# Substitutions in a minibinder against a Spirosoma LytTr protein

The target is the LytTr DNA-binding domain-containing protein from Spirosoma endophyticum.

Target sequence: MRKLKLSPKKLTAHQQAALVRLSSLDNYSYLHMNDGKAHLFPATLAQYESQLPTFIRIHRRHLINLDYVQEAVKTNSRQAHVTMLSGEKLPIAKRRITDVIPQLNLALSSRCWQTRQD

Starting binder: MKKFIKSLQSAFNLTKEDMKDAMKKGKSEKELKKIAKEYQEIILENAEVYLEMKKEKGEDDEDEKKVVKKILSFFLSAIYLFYLFIKKKNQ

Predicted complex (target, then binder):
Amino acid sequence: MRKLKLSPKKLTAHQQAALVRLSSLDNYSYLHMNDGKAHLFPATLAQYESQLPTFIRIHRRHLINLDYVQEAVKTNSRQAHVTMLSGEKLPIAKRRITDVIPQLNLALSSRCWQTRQD
Amino acid sequence: MKKFIKSLQSAFNLTKEDMKDAMKKGKSEKELKKIAKEYQEIILENAEVYLEMKKEKGEDDEDEKKVVKKILSFFLSAIYLFYLFIKKKNQ
């Protein structure tokens, strides 16, 4: 059986910086850009995840760019979400909360600390 | 089929965006042609992935393969024609 060839390598560094999040659609992924446009490619989030180290997998259907996160909220041990800079709310999978929330908080603290640097 | 066509449309739209950006940055005709060739390779890969998905599901159909090839040929040509359009404006 022939292996699938999937490559996000044709995205420029500028396009990668403009990439807000990816969402899953069957065996395809939507790439959501900061201009509101979305592009569909025949690759899974897992395949993109290995090539986008600044992105974090928060859900089986969502891979997000830490640079576009506004806040992460843990409601309880089983419920959490991310609010993107756009205002969009995305769920954090129950199984991922313990790993994801500290990473998001660290990234957000670093960004806030940096903007307050005197 | 719908997702396949959307994936080719996505590649074409990115081609146009990348070429316009490269032209604004004063990139050479050689670099513009390289962008076109790279996206043509992407749509060929997208078609290959689609046909492999169909084969793995046991949905392999010769008539659909012909339609895929026709759609693929259309987008390959569209990418090349857009390159020629941009090249002409850059003169």

All structures and binding outcomes here come from computational prediction, not from an assay.

## Round 1: D18N and I42Y

Together, D18N and I42Y are predicted to diminish binding sharply. In the parent sequence, D18 on helix 1 hydrogen-bonds to target Q15, and I42 on helix 2 rests against target K10 and F41. The variant cannot be placed reliably. Lost charge or added bulk could be responsible, and the starting sequence stays.

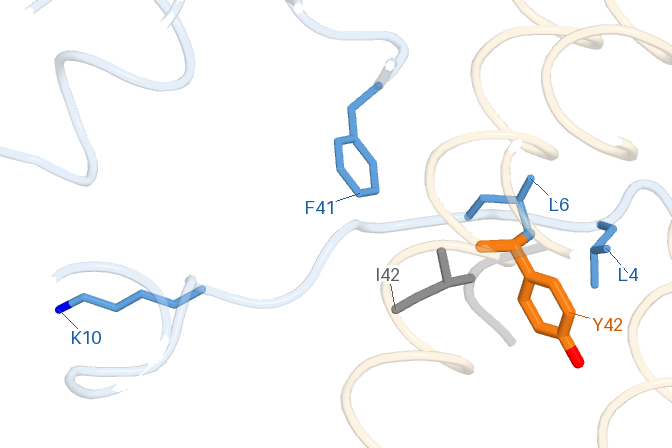
I42Y near target L4, L6, K10 and F41, with the old side chain gray, the new one orange and target residues blue. Only one of the repeated predictions is pictured each time, with dashes for its possible hydrogen bonds; some don't hold up in repeat predictions, and the text doesn't count them.

## Round 2: K3L

Predicted affinity rises greatly with K3L, which enters the parent sequence. The helix 1 lysine lies against target L25, Y28 and L40 and forms a salt bridge with target D26. Leucine gives up the bridge and nestles against L25, D26 and Y28, suggesting that nonpolar packing is worth more here than the charge pair. Binder E45 also gains a hydrogen bond to the backbone of target S7.

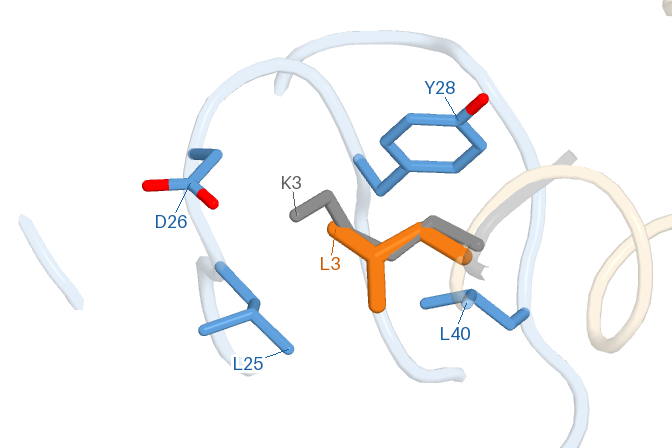
K3L with target L25, D26, Y28 and L40.

## Round 3: V49L

V49L scores far below the parent sequence and is dropped. Valine on helix 2 touches target P42, whereas leucine meets target L4 in a shifted pose, and binder E45 loses its bond to target S7. The longer side chain probably does not fit the original arrangement.

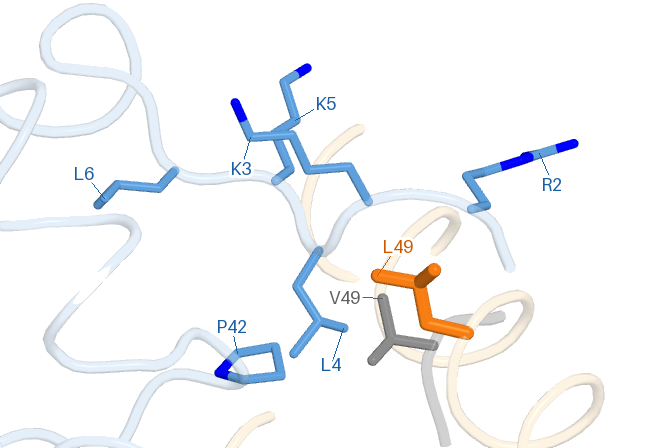
V49L beside target residues R2 through L6 and P42.

## Round 4: L3Y and S7W

The predicted effect of L3Y with S7W is strongly negative, so neither is kept. Binder L3 normally contacts target L25, D26 and Y28, and binder S7 sits against target Y28 and L40. The variant has no dependable pose. Crowding is plausible, especially where tryptophan replaces a tiny serine, but this pair cannot separate the two effects.

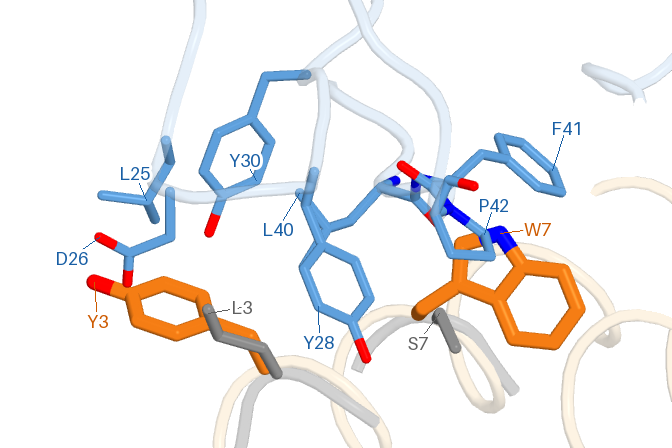
L3Y and S7W laid onto the earlier pose, with target L25, D26, Y28, Y30, L40, F41 and P42.

## Round 5: F4E

F4E is expected to reduce affinity greatly and is discarded. The helix 1 phenylalanine only grazes target Y28, yet glutamate leaves the binder without a credible placement. So light a contact does not explain the loss.

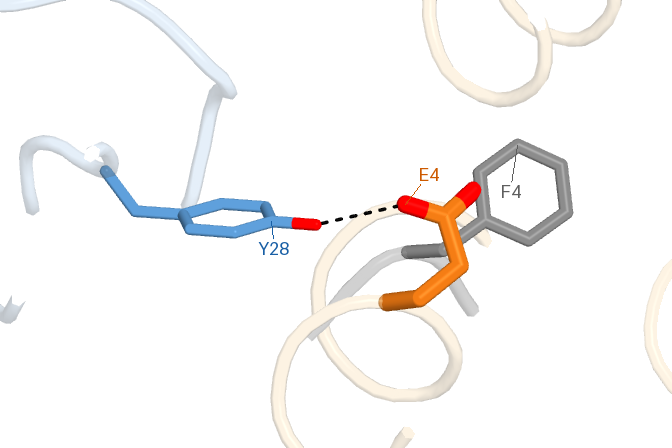
F4E next to target Y28.

## Round 6: F4L

With F4L, predicted affinity falls steeply, and F4 stays. Leucine brushes target Y28 just as phenylalanine does, but the pose moves. Binder L3 loses target L25 and D26, and binder E45 loses its bond to target S7. Being hydrophobic is apparently not enough at this position.

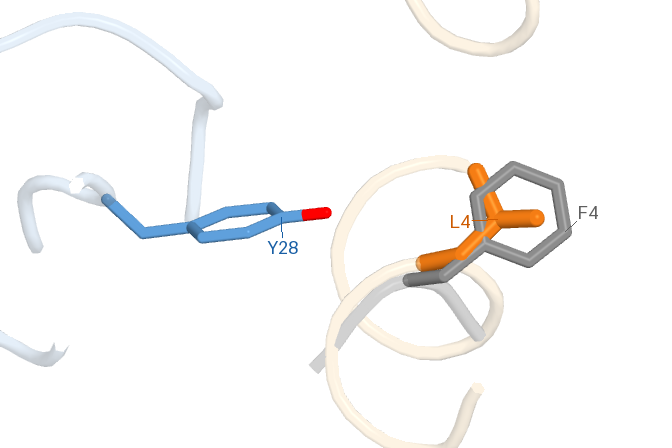
F4L beside target Y28.

## Round 7: F4V

F4V ranks far below the parent sequence in the predictions and is set aside. The faint contact with target Y28 remains, while the bond from binder E45 to target S7 disappears. The aromatic ring may support the binder's own structure, though the contacts cannot establish that.

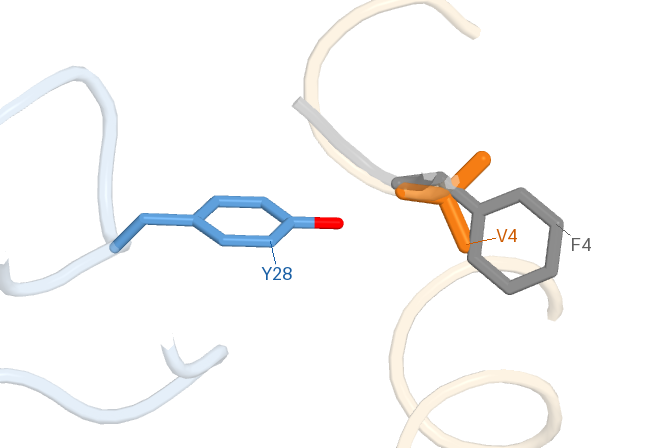
F4V and target Y28.

## Round 8: S10N

S10N is predicted to boost binding and is carried forward. Serine on helix 1 scarcely reaches target A38. Asparagine hydrogen-bonds to the backbone of target A38 and L40 and also leans on L40. Its longer reach and amide group likely suit the exposed backbone of this strand. Binder D21 gains a salt bridge with target K37 as well.

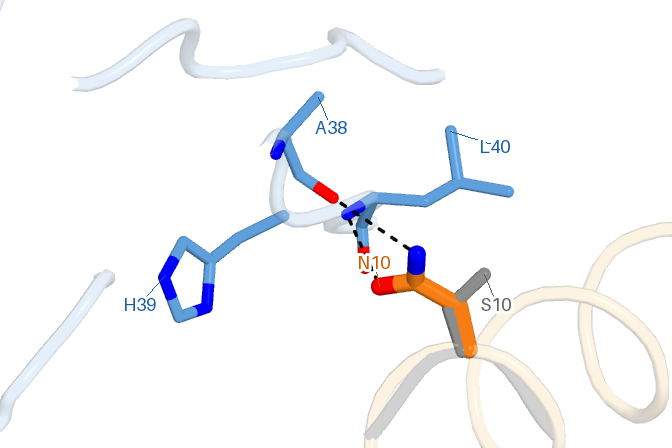
S10N with target A38, H39 and L40, the old binder laid onto the new pose.

## Round 9: F4I

The predicted effect of F4I is large and negative, leaving the parent sequence unchanged. Both residues make a backbone hydrogen bond to target Y28. Binder S7 gains a bond to the backbone of target L40, but binder E45 loses its bonds to target L6 and S7 and its contact with target F41. Again, replacing the ring seems to act indirectly.

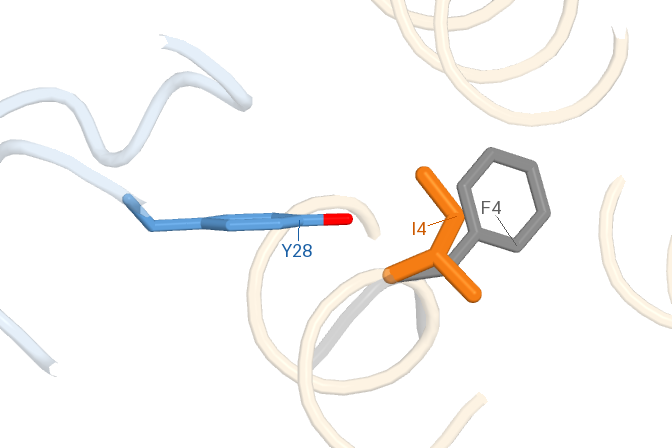
F4I alongside target Y28.

## Round 10: L14Y and V49A

L14Y with V49A scores above the parent sequence, and both are adopted. On helix 1, tyrosine keeps leucine's contacts with target K37 and H39, adds target A38 and hydrogen-bonds to its backbone. Alanine retains valine's contacts with target F41 and P42. Some contacts go: binder K6 leaves target L25, binder S7 leaves target Y28, and binder N10 loses its bond to target L40. Tyrosine's combination of ring and hydroxyl is an appealing explanation, but neither substitution is tested alone.

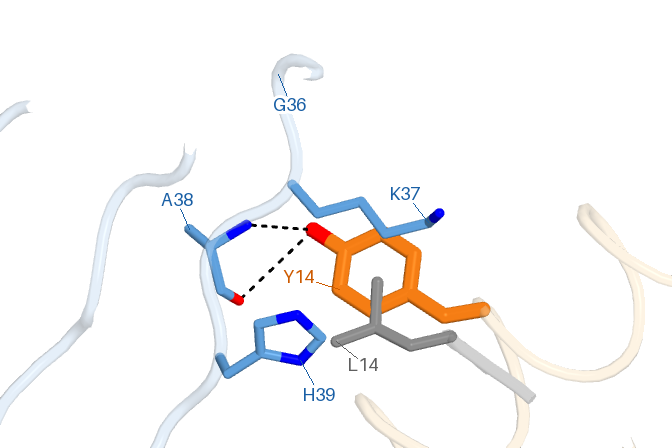
L14Y with target G36, K37, A38 and H39.

## Round 11: I42L

I42L leaves predicted affinity about level and is not kept. Isoleucine touches target L4, and leucine touches both L4 and L6. Binder N46 gains a bond to the backbone of target L40, while binder E45 stops packing against target L6. Either aliphatic shape seems to suit these leucines.

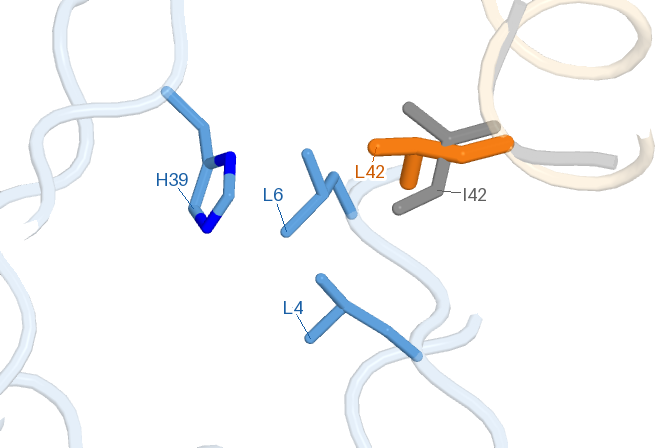
I42L near target L4, L6 and H39.

## Round 12: E41D

E41D scores about the same as the parent sequence, so E41 stays. Both acids on helix 2 form a salt bridge with target K3, and aspartate also lies against it. The flexible lysine can presumably accommodate either length.

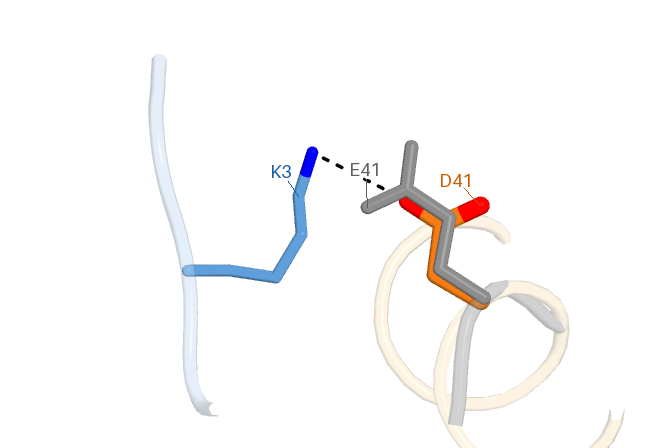
E41D with target K3.

## Round 13: E45A

The predicted effect of E45A is neutral, and it is not adopted. Glutamate contacts target K5, L6 and F41 and hydrogen-bonds to the backbone of target L6 and S7. Alanine merely skims F41. Losing those bonds costs little here, so their earlier losses may have been symptoms of a disturbed interface more than its cause.

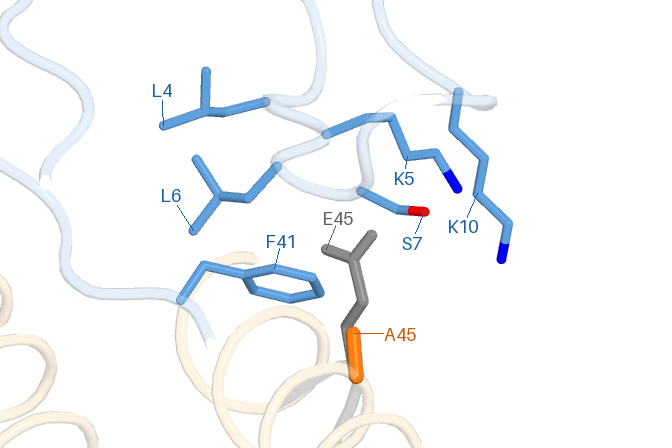
E45A with target L4, K5, L6, S7, K10 and F41.

## Round 14: K6I and S7K

Predicted affinity falls heavily with K6I and S7K, and both are dropped. The original helix 1 residues each touch target L40, while the variant finds no trustworthy pose. A branched residue at 6 or a long, charged one at 7 may fit poorly against this strand.

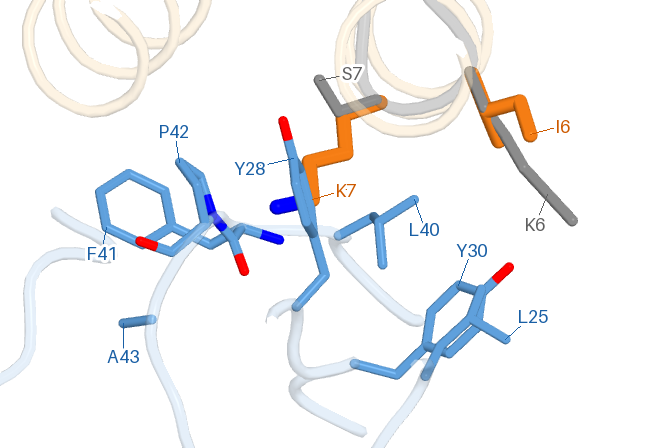
S7K and K6I laid onto the earlier pose, with target L25, Y28, Y30, L40, F41, P42 and A43.

## Round 15: K6E and Y14E

K6E with Y14E is predicted to diminish binding severely, so the parent sequence stands. Binder K6 had contacted target L40, and binder Y14 had covered target K37, A38 and H39. The variant's placement is uncertain. Glutamate probably replaces that packing poorly, though either substitution could be responsible.

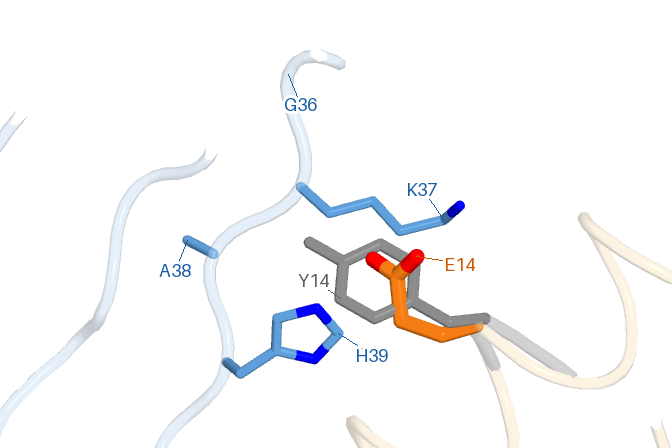
Y14E laid onto the earlier pose, with target G36, K37, A38 and H39.

## Round 16: E38M and A49G

Predicted affinity holds steady with E38M and A49G, and neither is retained. On helix 2, methionine keeps glutamate's contact with target M1 and adds target L4. Glycine only brushes target F41 and P42, where alanine sat snugly, and binder E45 picks up contact with target S7. The changes may offset each other or both be minor.

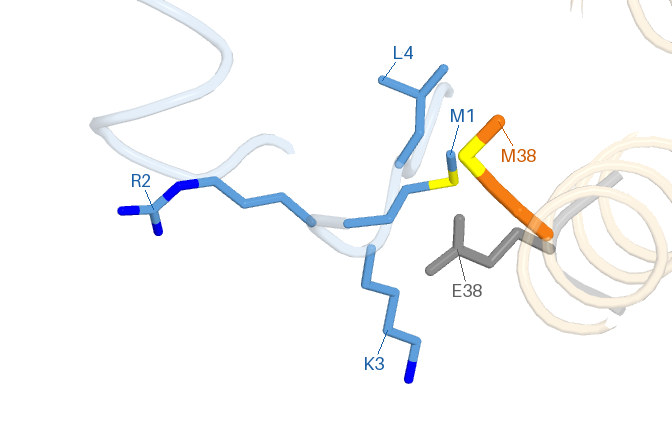
E38M beside target M1, R2, K3 and L4.

## Round 17: K6L

K6L scores on a par with the parent sequence, so lysine remains. Both side chains rest on target L40. This suggests that lysine serves through its hydrocarbon stem and that its charge is dispensable.

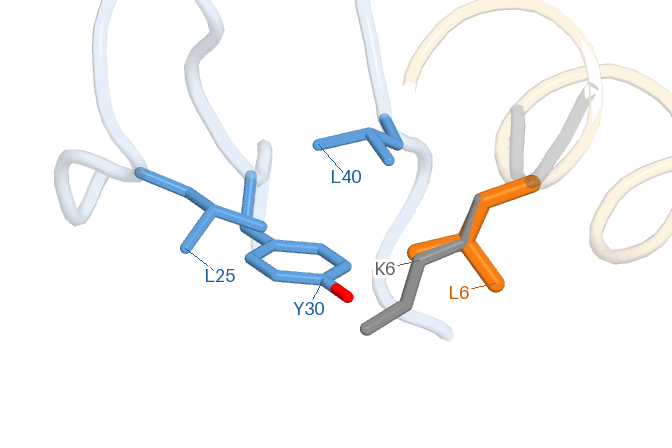
K6L with target L25, Y30 and L40.

## Round 18: D18Y

D18Y is expected to reduce affinity substantially and is rejected. Aspartate forms a salt bridge with target K37, whereas tyrosine makes no lasting target contact. Binder Y14 also loses its packing and bond with target A38, and binder E45 loses target K5. New contacts from binder S7 to target Y28 and binder N46 to target P42 apparently fail to compensate. The acid may help hold this part of helix 1 in place.

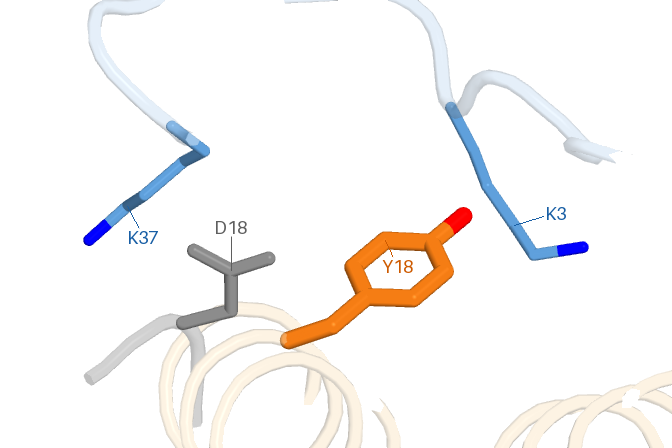
D18Y near target K3 and K37.

## Round 19: L3Y and E41D

L3Y with E41D makes little predicted difference and is not carried forward. Tyrosine covers target L25, D26 and Y28, as leucine does. Aspartate loses the bridge to target K3, and binder E45 gains contact with target S7. Since E41D alone is neutral, tyrosine appears tolerated at 3. That points toward S7W in round 4, although the parent sequence differed then.

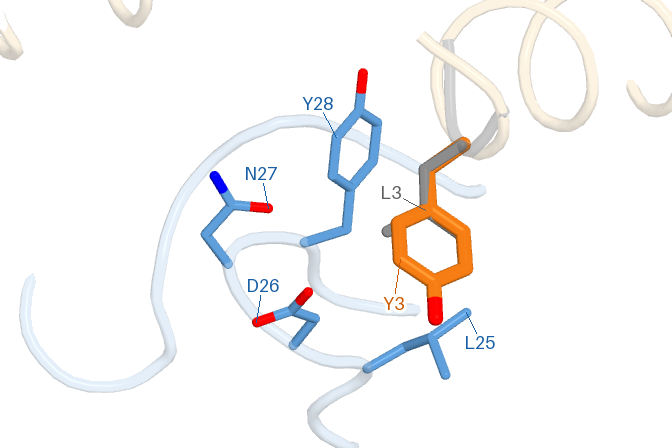
L3Y with target L25, D26, N27 and Y28.

## The resulting design

The best design comes from round 10 and carries K3L, S10N, L14Y and V49A. It scores far above the start, with a confidently predicted interface.

Final binder: MKLFIKSLQNAFNYTKEDMKDAMKKGKSEKELKKIAKEYQEIILENAEAYLEMKKEKGEDDEDEKKVVKKILSFFLSAIYLFYLFIKKKNQ

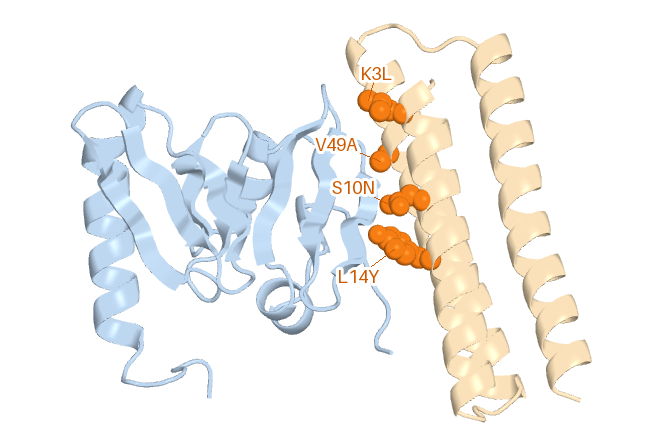
The final complex, with the target pale blue, the binder pale orange and side chains that differ from the start as orange spheres.

## What this target wants

Along binder helix 1, the predictions favor leucine, or apparently tyrosine, at 3 against target L25, D26 and Y28. They favor phenylalanine at 4 despite its sparse contacts, and lysine or leucine at 6 against target L40. Serine is the safest choice at 7, although larger residues were tested only in pairs. Asparagine at 10 and tyrosine at 14 supply hydrogen bonds to the backbone of target A38, and aspartate at 18 pairs with target K37.

Helix 2 looks more forgiving. Isoleucine or leucine at 42 suits target L4, either acid works at 41, and even the well-connected E45 can become alanine. Position 49 appears to prefer a small side chain against target F41 and P42.

The predictions argue against replacing F4, removing the acid at 18, or putting leucine at 49 and, less certainly, against bulk at 7 or glutamate at 6 and 14.